# Mutations in a minibinder against a CarD-like/TRCF domain

The target is a CarD-like/TRCF domain from Eubacteriales.

Target sequence: MFRIGEHVMYRNIGICEVEAIGKIGFSSDKEKEYYTLRPLCATNNSRFYVPVGASASMRNIISRQEAYRYLAELESMQTKPFCAAKQTQLTAHYDELLTKYDVTDHLILFKELCQKEKKIKEDGKKFGQRESVYKNQVEKLLIDEFAYALDETPGASKERLYKALITC

Starting binder sequence: SRSELAEELFFQFLGGYDENSSDEQLARAFRQIRRNSKRLGFSFEEIIRTLKPILAPKFYRKLAAVIRKLEAQ

Predicted structure:
């Protein structure tokens, strides 16, 4: 259960504020209650409406202590570039890591894609555009969450995440 | 689930509207639903089938009338 004013991670959107909890008039179920989520990074008035009790799309933001533990995990985890013959196999792997909304899975995806990008560029080749989209998406999710958890700028968190990759 | 994802997506664009909203507001909202649903692989039929049971009946009837006008063009 989340409270009004609390910040959460919502799906692949990122950090949202719980702006309201209550019934909504356009829904067929007049007794059903929804979280109204305001994304922090949005420049418009977009809102998300998530049923209370359907919790799979929302989670707590990691704590400061957890953030440091995850950075150590990122540094030590053993990953390798994912390679497959078909594009659909690549996207299935990346989607599986991305859509469970789990920090460890996101760190694995981030590290795999960074390693793949490095290897492809060392071979004189261009990193694929679809894979760049996955990398940019997971990178932004991690940077924003870590910056919030550590109370620092996104740039500072980006530096921490990439430093953890280099020391391996 | 797929149905939970669809509800959240559709409500994202329908939030703030009701059966008293203008045809133009609802047309814009539906165009956003269709655009974003196509990227996620929802067919037009899936959109309509999902909207009907999740929207208040009076609101659904207004929205459906707007959708029919758009498809006739």
């Amino acid at each position: 259960m989340f409270r009004i004013g609390e910040h959460v991670m919502y799906r692949n959107i990122g950090i949202c504020e719980v702006e309201a909890i209550g019934k909504i008039g356009f829904s067929s179920d007049k007794e059903k209650e929804y979280y109204t989520l305001r994304p922090l990074c949005a420049t418009n008035n977009s809102r998300f409406y998530v049923p209370v009790g359907a919790s799979a799309s929302m989670r707590n933001i990691i704590s400061r202590q957890e953030a440091y533990r995850y950075l150590a995990e990122l540094e030590s985890m053993q990953t390798k570039p994912f390679c497959a013959a078909k594009q659909t196999q690549l996207t299935a792997h990346y989607d599986e890591l991305l859509t469970k909304y789990d920090v460890t899975d996101h760190l694995i995806l981030f590290k795999e894609l960074c390693q793949k990008e490095k290897k492809i560029k060392e071979d004189g080749k261009k990193f694929g555009q679809r894979e760049s989209v996955y990398k940019n998406q997971v990178e932004k999710l991690l940077i924003d969450e870590f910056a919030y958890a550590l109370d620092e700028t996104p740039g500072a968190s980006k530096e921490r995440l990439y430093k953890a990759l280099i020391t391996c | 689930s797929r149905s939970e994802l669809a509800e959240e997506l559709f409500f994202q664009f329908l939030g703030g509207y009701d059966e008293n909203s203008s045809d133009e507001q609802l047309a814009r909202a539906f165009r956003q639903i269709r655009r974003n649903s196509k990227r996620l692989g929802f067919s037009f039929e899936e959109i309509i089938r999902t909207l009907k049971p999740i929207l208040a009946p009076k609101f659904y009837r207004k929205l459906a009338a707007v959708i029919r006008k758009l498809e006739a063009q």

All structures and changes in binding described here are computational predictions, untested by experiment.

## 1. I54K

The mutation I54K is predicted to be neutral, and the starting design is retained. Binder I54, in helix 3, hydrogen-bonds to target S28 through its backbone, and lysine preserves these bonds, which may explain the tolerance despite the like charge of target K32 nearby. Elsewhere, binder E8 gains a hydrogen bond to target S57 and binder L14 settles against target F26, while binder F11 loses its packing with target S27.

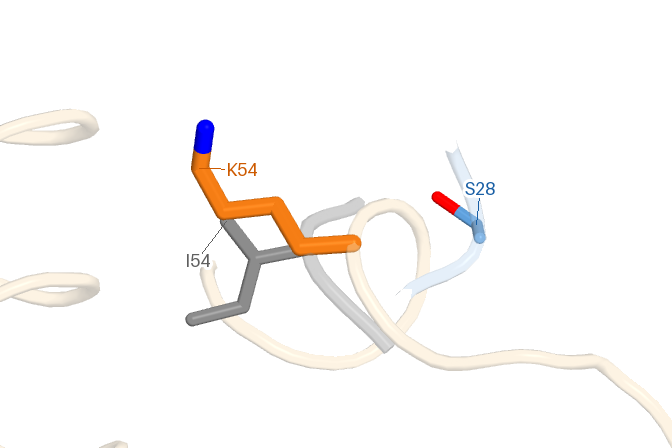
I54K beside target S28, with the old side chain in gray, the new one in orange and the target residue in blue. In every panel, a dashed line is a polar contact in that particular model; the discussion ignores those that don't recur across predictions.

## 2. E7Y, E8R and A56F

Together, E7Y, E8R and A56F are expected to reduce affinity greatly. In the starting design, binder E7 and E8 on helix 1 form salt bridges with target K32 and R11, respectively, and binder loop residue A56 lies against target F26. The variant cannot be placed reliably on the target. Lost charge pairing and crowding in the loop are both plausible causes.

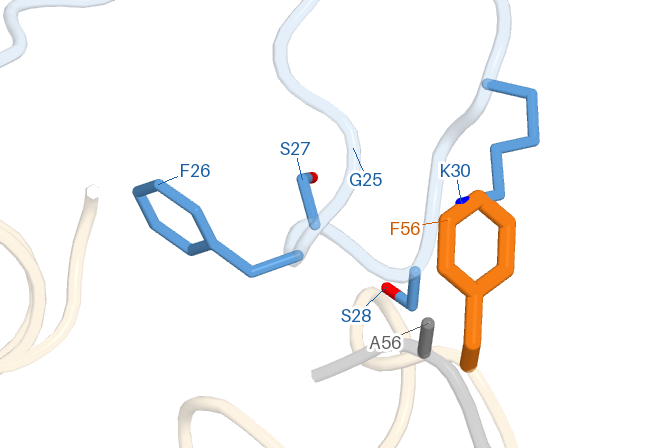
A56F near target F26, S27 and S28, with the variant laid onto the earlier design's pose.

## 3. L14K

L14K is predicted to weaken binding. Binder L14, on helix 1, only grazes target F26, whereas the lysine forms a salt bridge with target D95 in a different binding arrangement. The new ion pair apparently does not make up for leaving the original one.

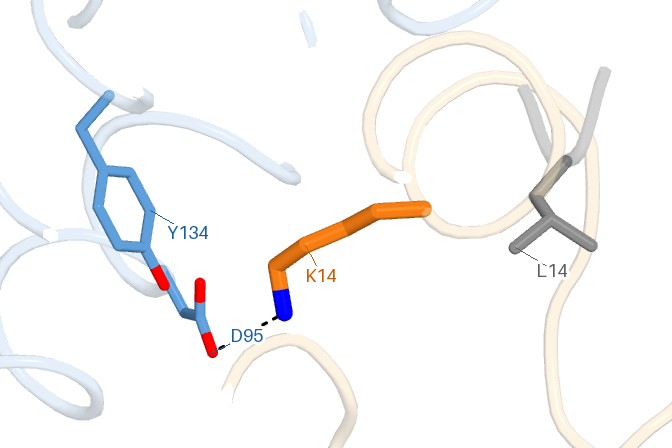
L14K with target D95 and Y134, the old binder laid onto the new pose.

## 4. E8F

On its own, E8F is predicted to be strongly deleterious. Besides pairing with target R11, binder E8 hydrogen-bonds to target Y10 and rests against target V50. Phenylalanine can supply neither the charge nor the hydrogen bond, which probably explains why no dependable complex emerges.

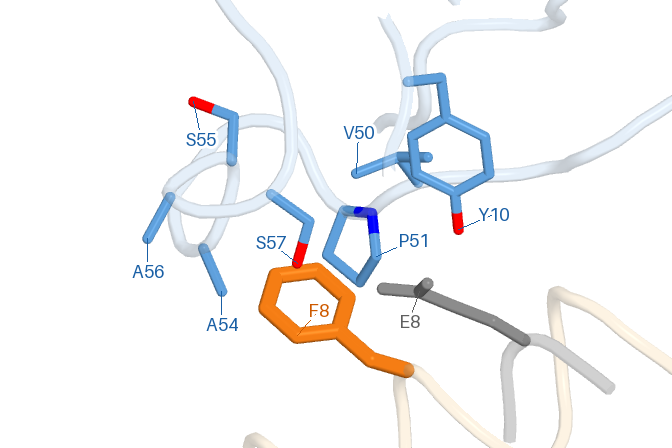
E8F among target residues including Y10, V50, P51 and S57.

## 5. L5A and E8D

The variant with L5A and E8D is far inferior by the score, and its binding mode is uncertain. On helix 1, binder L5 originally just brushes target R11, while binder E8 engages target Y10 and R11. Aspartate keeps the charge but may be too short to reach both partners, although a cost from L5A cannot be excluded.

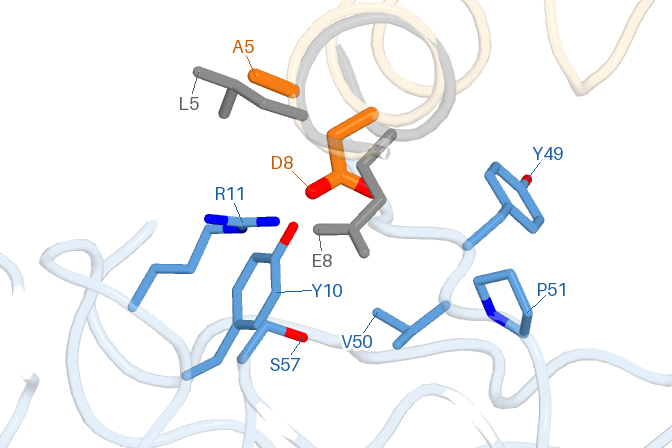
E8D and L5A near target Y10, R11 and V50, with the variant laid onto the earlier design's pose.

## 6. E4P, L55I and F59V

Combining E4P, L55I and F59V is expected to hurt badly. Binder E4 has only marginal contact with target A54, as does binder L55 with the target's F26–S28 loop, but binder F59, on helix 4, presses against target F26. No reliable structure shows what replaces these contacts. Proline could disturb helix 1, and valine may cover the target's aromatic ring poorly.

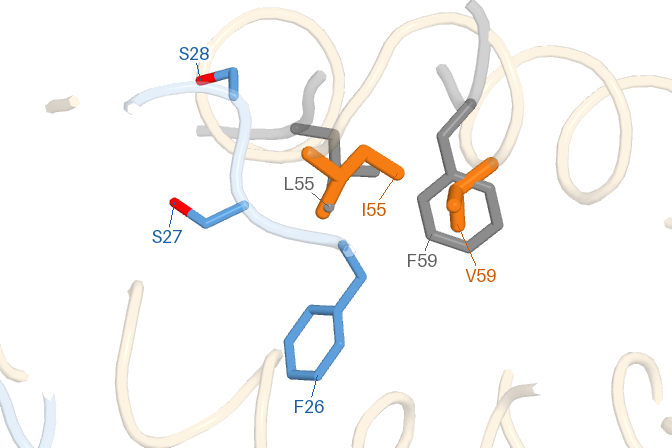
L55I and F59V beside target F26, S27 and S28.

## 7. L5G and E7D

L5G with E7D is predicted to weaken binding sharply, leaving the binder without a well-defined position. Binder E7 normally pairs with target K32 and hydrogen-bonds to target Y34, a geometry that a shorter acid might not sustain. Glycine at binder position 5, near target R11, could also loosen the helix that presents these polar groups.

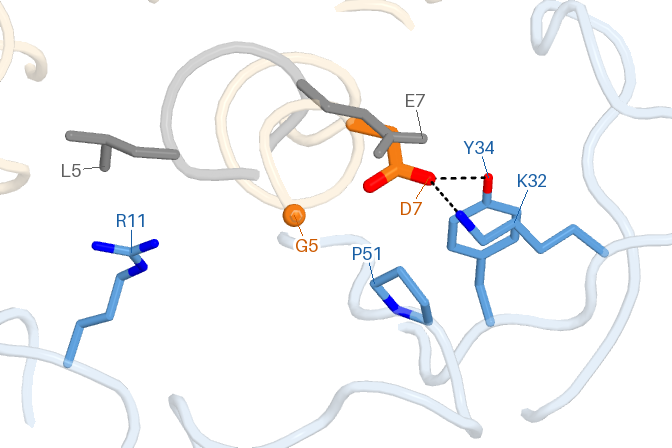
E7D and L5G with target R11, K32, Y34 and P51.

## 8. E7F and P53V

The pair E7F and P53V is expected to reduce affinity greatly, so the starting sequence remains the best design so far. Binder P53, in helix 3, bonds to target S28 through its backbone, whereas binder E7 reaches target K32 and Y34 with its carboxylate. Removing that group seems the likelier cause, but the new complex is too uncertain to tell.

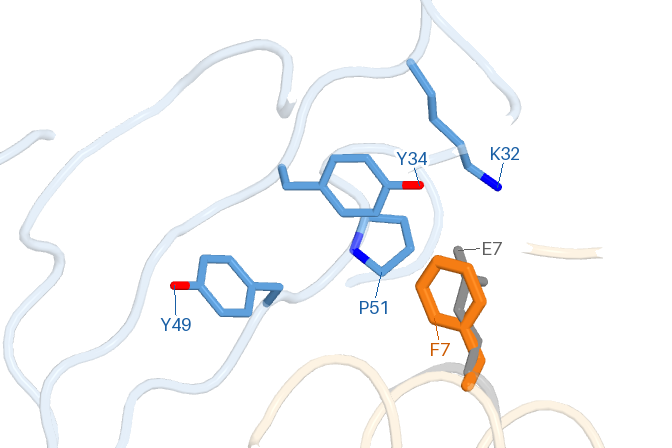
E7F with target K32, Y34, Y49 and P51.

## 9. L55V

L55V is predicted to strengthen binding and is carried forward. At this binder loop position, leucine and valine alike make only glancing contact with target F26, S27 and S28. The contacts do not explain the gain, though the smaller, β-branched side chain may suit the loop's conformation.

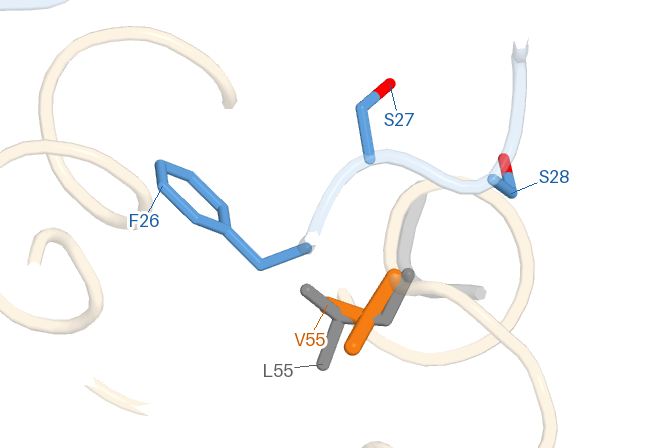
L55V beside target F26, S27 and S28.

## 10. L5E, F13Y and I54F

Adding L5E, F13Y and I54F is predicted to be highly deleterious. In the best design so far, binder L5 lies against target R11, binder F13 has no persistent target contact, and the backbone of binder I54 bonds to target S28. The variant yields no trustworthy arrangement, so the effects of the new charge, hydroxyl and aromatic ring cannot be separated.

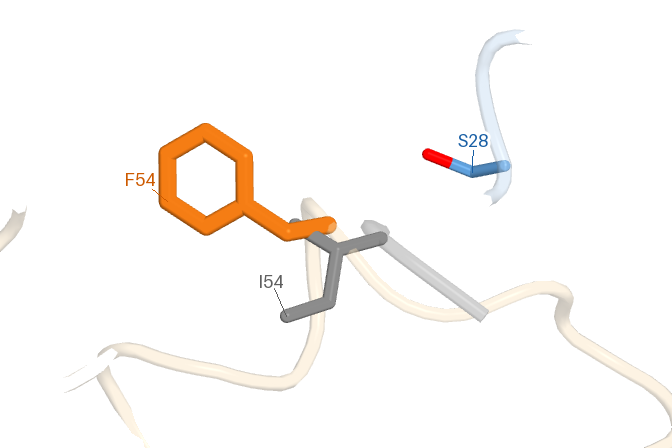
I54F next to target S28.

## 11. Y17M

The single mutation Y17M is far inferior by the score. Tyrosine and methionine at this binder loop position both scarcely reach target F26, and binder L14 gains packing against that ring. These contacts offer no clear reason for so large a loss.

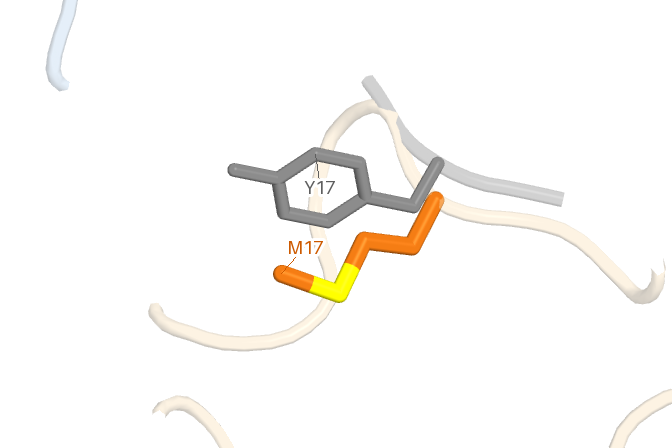
Y17M, with no target residue close enough to be drawn.

## 12. L5E and F59L

L5E and F59L together are expected to enhance affinity, and both join L55V in the best design so far. Binder E5 still lies against target R11, now offering a complementary charge, and binder L59 maintains the nonpolar packing with target F26. Either could account for the gain. The result also suggests that L5E alone does not explain the loss in variant 10.

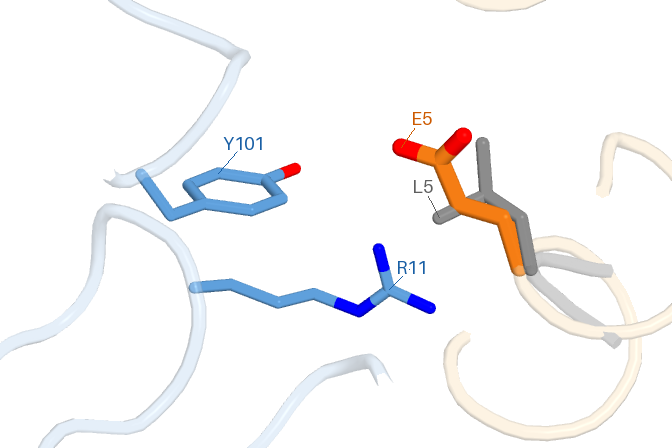
L5E with target R11 and Y101.

## 13. A56T

A56T is predicted to weaken binding substantially. Binder A56 forms a backbone-to-backbone hydrogen bond with target F26 and nestles against it, and threonine retains both interactions. The contacts leave the loss unexplained, although a branched, polar side chain may fit poorly where the two backbones come so close.

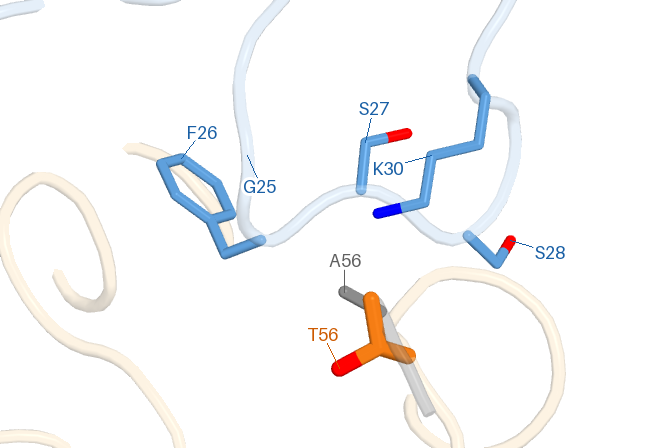
A56T beside target G25, F26, S27, S28 and K30.

## 14. E8Q, F11L and A56G

The combination of E8Q, F11L and A56G is expected to hurt severely, and no convincing complex is obtained. Binder F11, on helix 1, ordinarily sits among target I24, F26, S27, Y34 and Y49, a largely hydrophobic site that leucine may fill less well. Glutamine removes the charge that pairs with target R11, and glycine removes the methyl group beside target F26. Any of these changes could contribute.

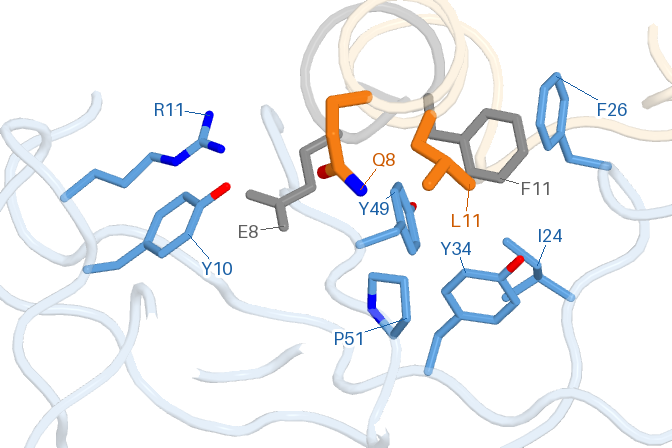
F11L and E8Q among target residues including Y10, R11, I24, F26, Y34 and Y49.

## 15. E4D, Y17M and P53E

With E4D, Y17M and P53E, the variant is superior by the score, and all three mutations are kept. Binder D4 still skims target A54 but loses a faint contact with target R11. Binder M17 remains at the fringe of target F26, and binder E53 preserves the backbone hydrogen bond to target S28. Nothing here clearly explains the gain. Since Y17M alone is strongly unfavorable in variant 11, its effect may depend on the surrounding sequence or be outweighed by its companions.

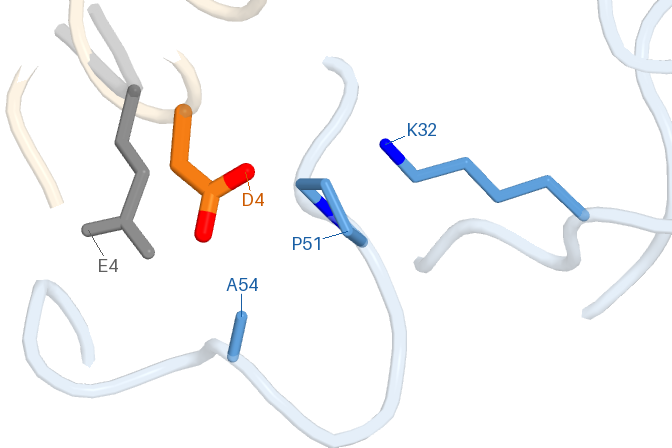
E4D with target K32, P51 and A54.

## 16. F13Y and I54F

F13Y with I54F is predicted to be deleterious. Binder position 13, on helix 1, makes no lasting target contact with either side chain, and binder F54 keeps the backbone bonds to target S28. With those contacts unchanged, the cost may lie in how the binder's own fold accommodates the added hydroxyl or the larger ring.

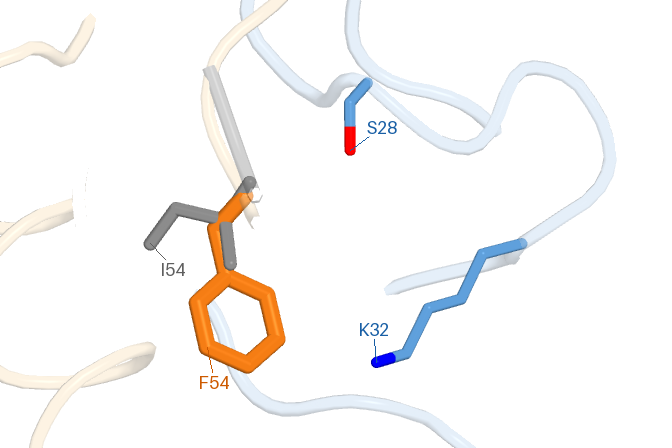
I54F with target S28 and K32.

## 17. E8G and I54T

E8G and I54T are expected to reduce affinity by a wide margin. In the best design so far, binder E8 pairs with target R11, hydrogen-bonds to target Y10 and S57, and lies against target V50 and P51. Glycine gives up this whole network for a slight touch on target Y49. Binder T54 retains the bonds to target S28, making E8G the more probable cause.

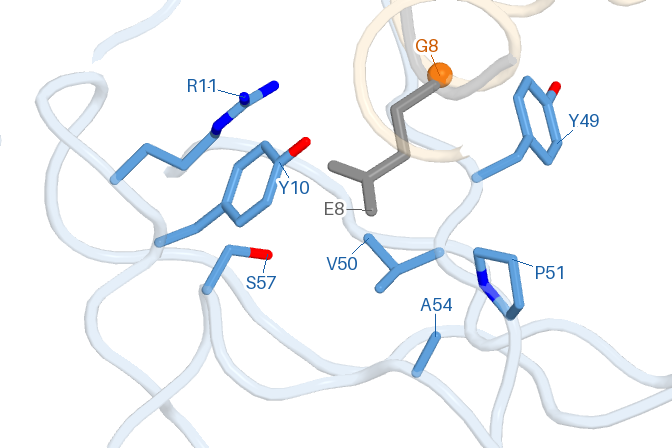
E8G among target residues including Y10, R11, Y49, V50, P51 and S57.

## 18. I54F and K58D

Pairing I54F with K58D is predicted to weaken binding, and neither is kept. The bonds from binder position 54 to target S28 persist, and the charge reversal on helix 4 involves no stable target contact, so the contacts give no explanation. Every variant containing I54F fares worse, which casts suspicion on the aromatic ring, though it is never tested alone.

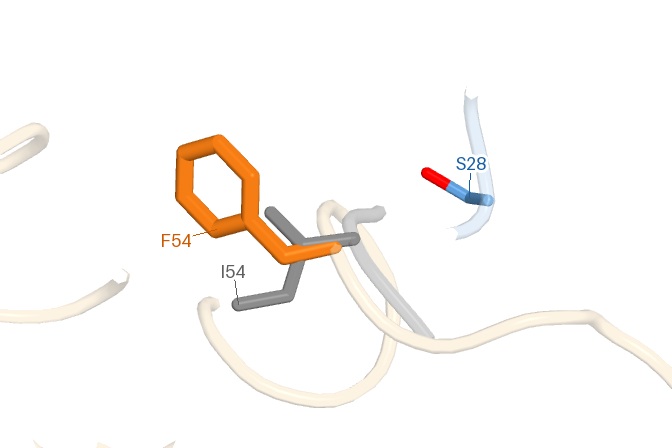
I54F beside target S28.

## The resulting design and what the target favors

The best design overall is variant 15, which carries E4D, L5E, Y17M, P53E, L55V and F59L. It is far superior to the starting design by the score, and its interface is modelled with confidence.

Final binder sequence: SRSDEAEELFFQFLGGMDENSSDEQLARAFRQIRRNSKRLGFSFEEIIRTLKEIVAPKLYRKLAAVIRKLEAQ

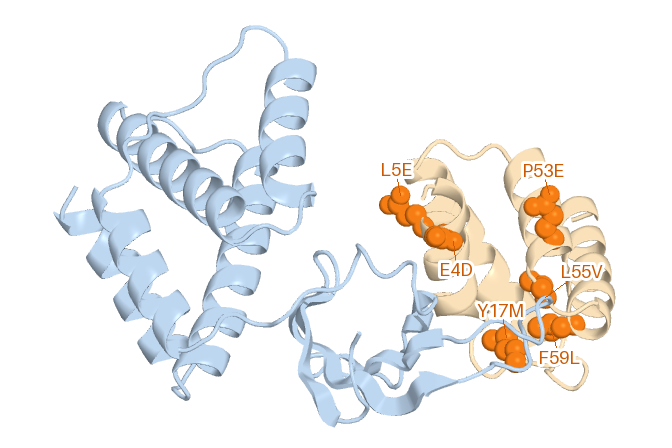
The whole final complex, with the target in pale blue, the binder in pale orange and the side chains that differ from the start as orange spheres.

The predictions favor a binder whose first helix presents acidic and aromatic groups together. Binder E8 has the strongest support, engaging target Y10, R11 and S57. Binder E7 meets target K32 and Y34, and in the final design binder E5 adds a salt bridge to target R11. Alongside them, binder F11 occupies the site around target I24, F26, Y34 and Y49, while binder Q12 rests against target F48.

Along the target's F26–S28 loop, the predictions favor backbone hydrogen bonds from binder positions 53, 54 and 56, with valine at 55, alanine at 56 and a nonpolar side chain such as leucine at 59. They argue against replacing binder E8 or A56 and against lysine at binder position 14. On the weaker evidence of combined mutations, they also discourage replacing binder E7, shrinking binder F11 or putting phenylalanine at binder position 54.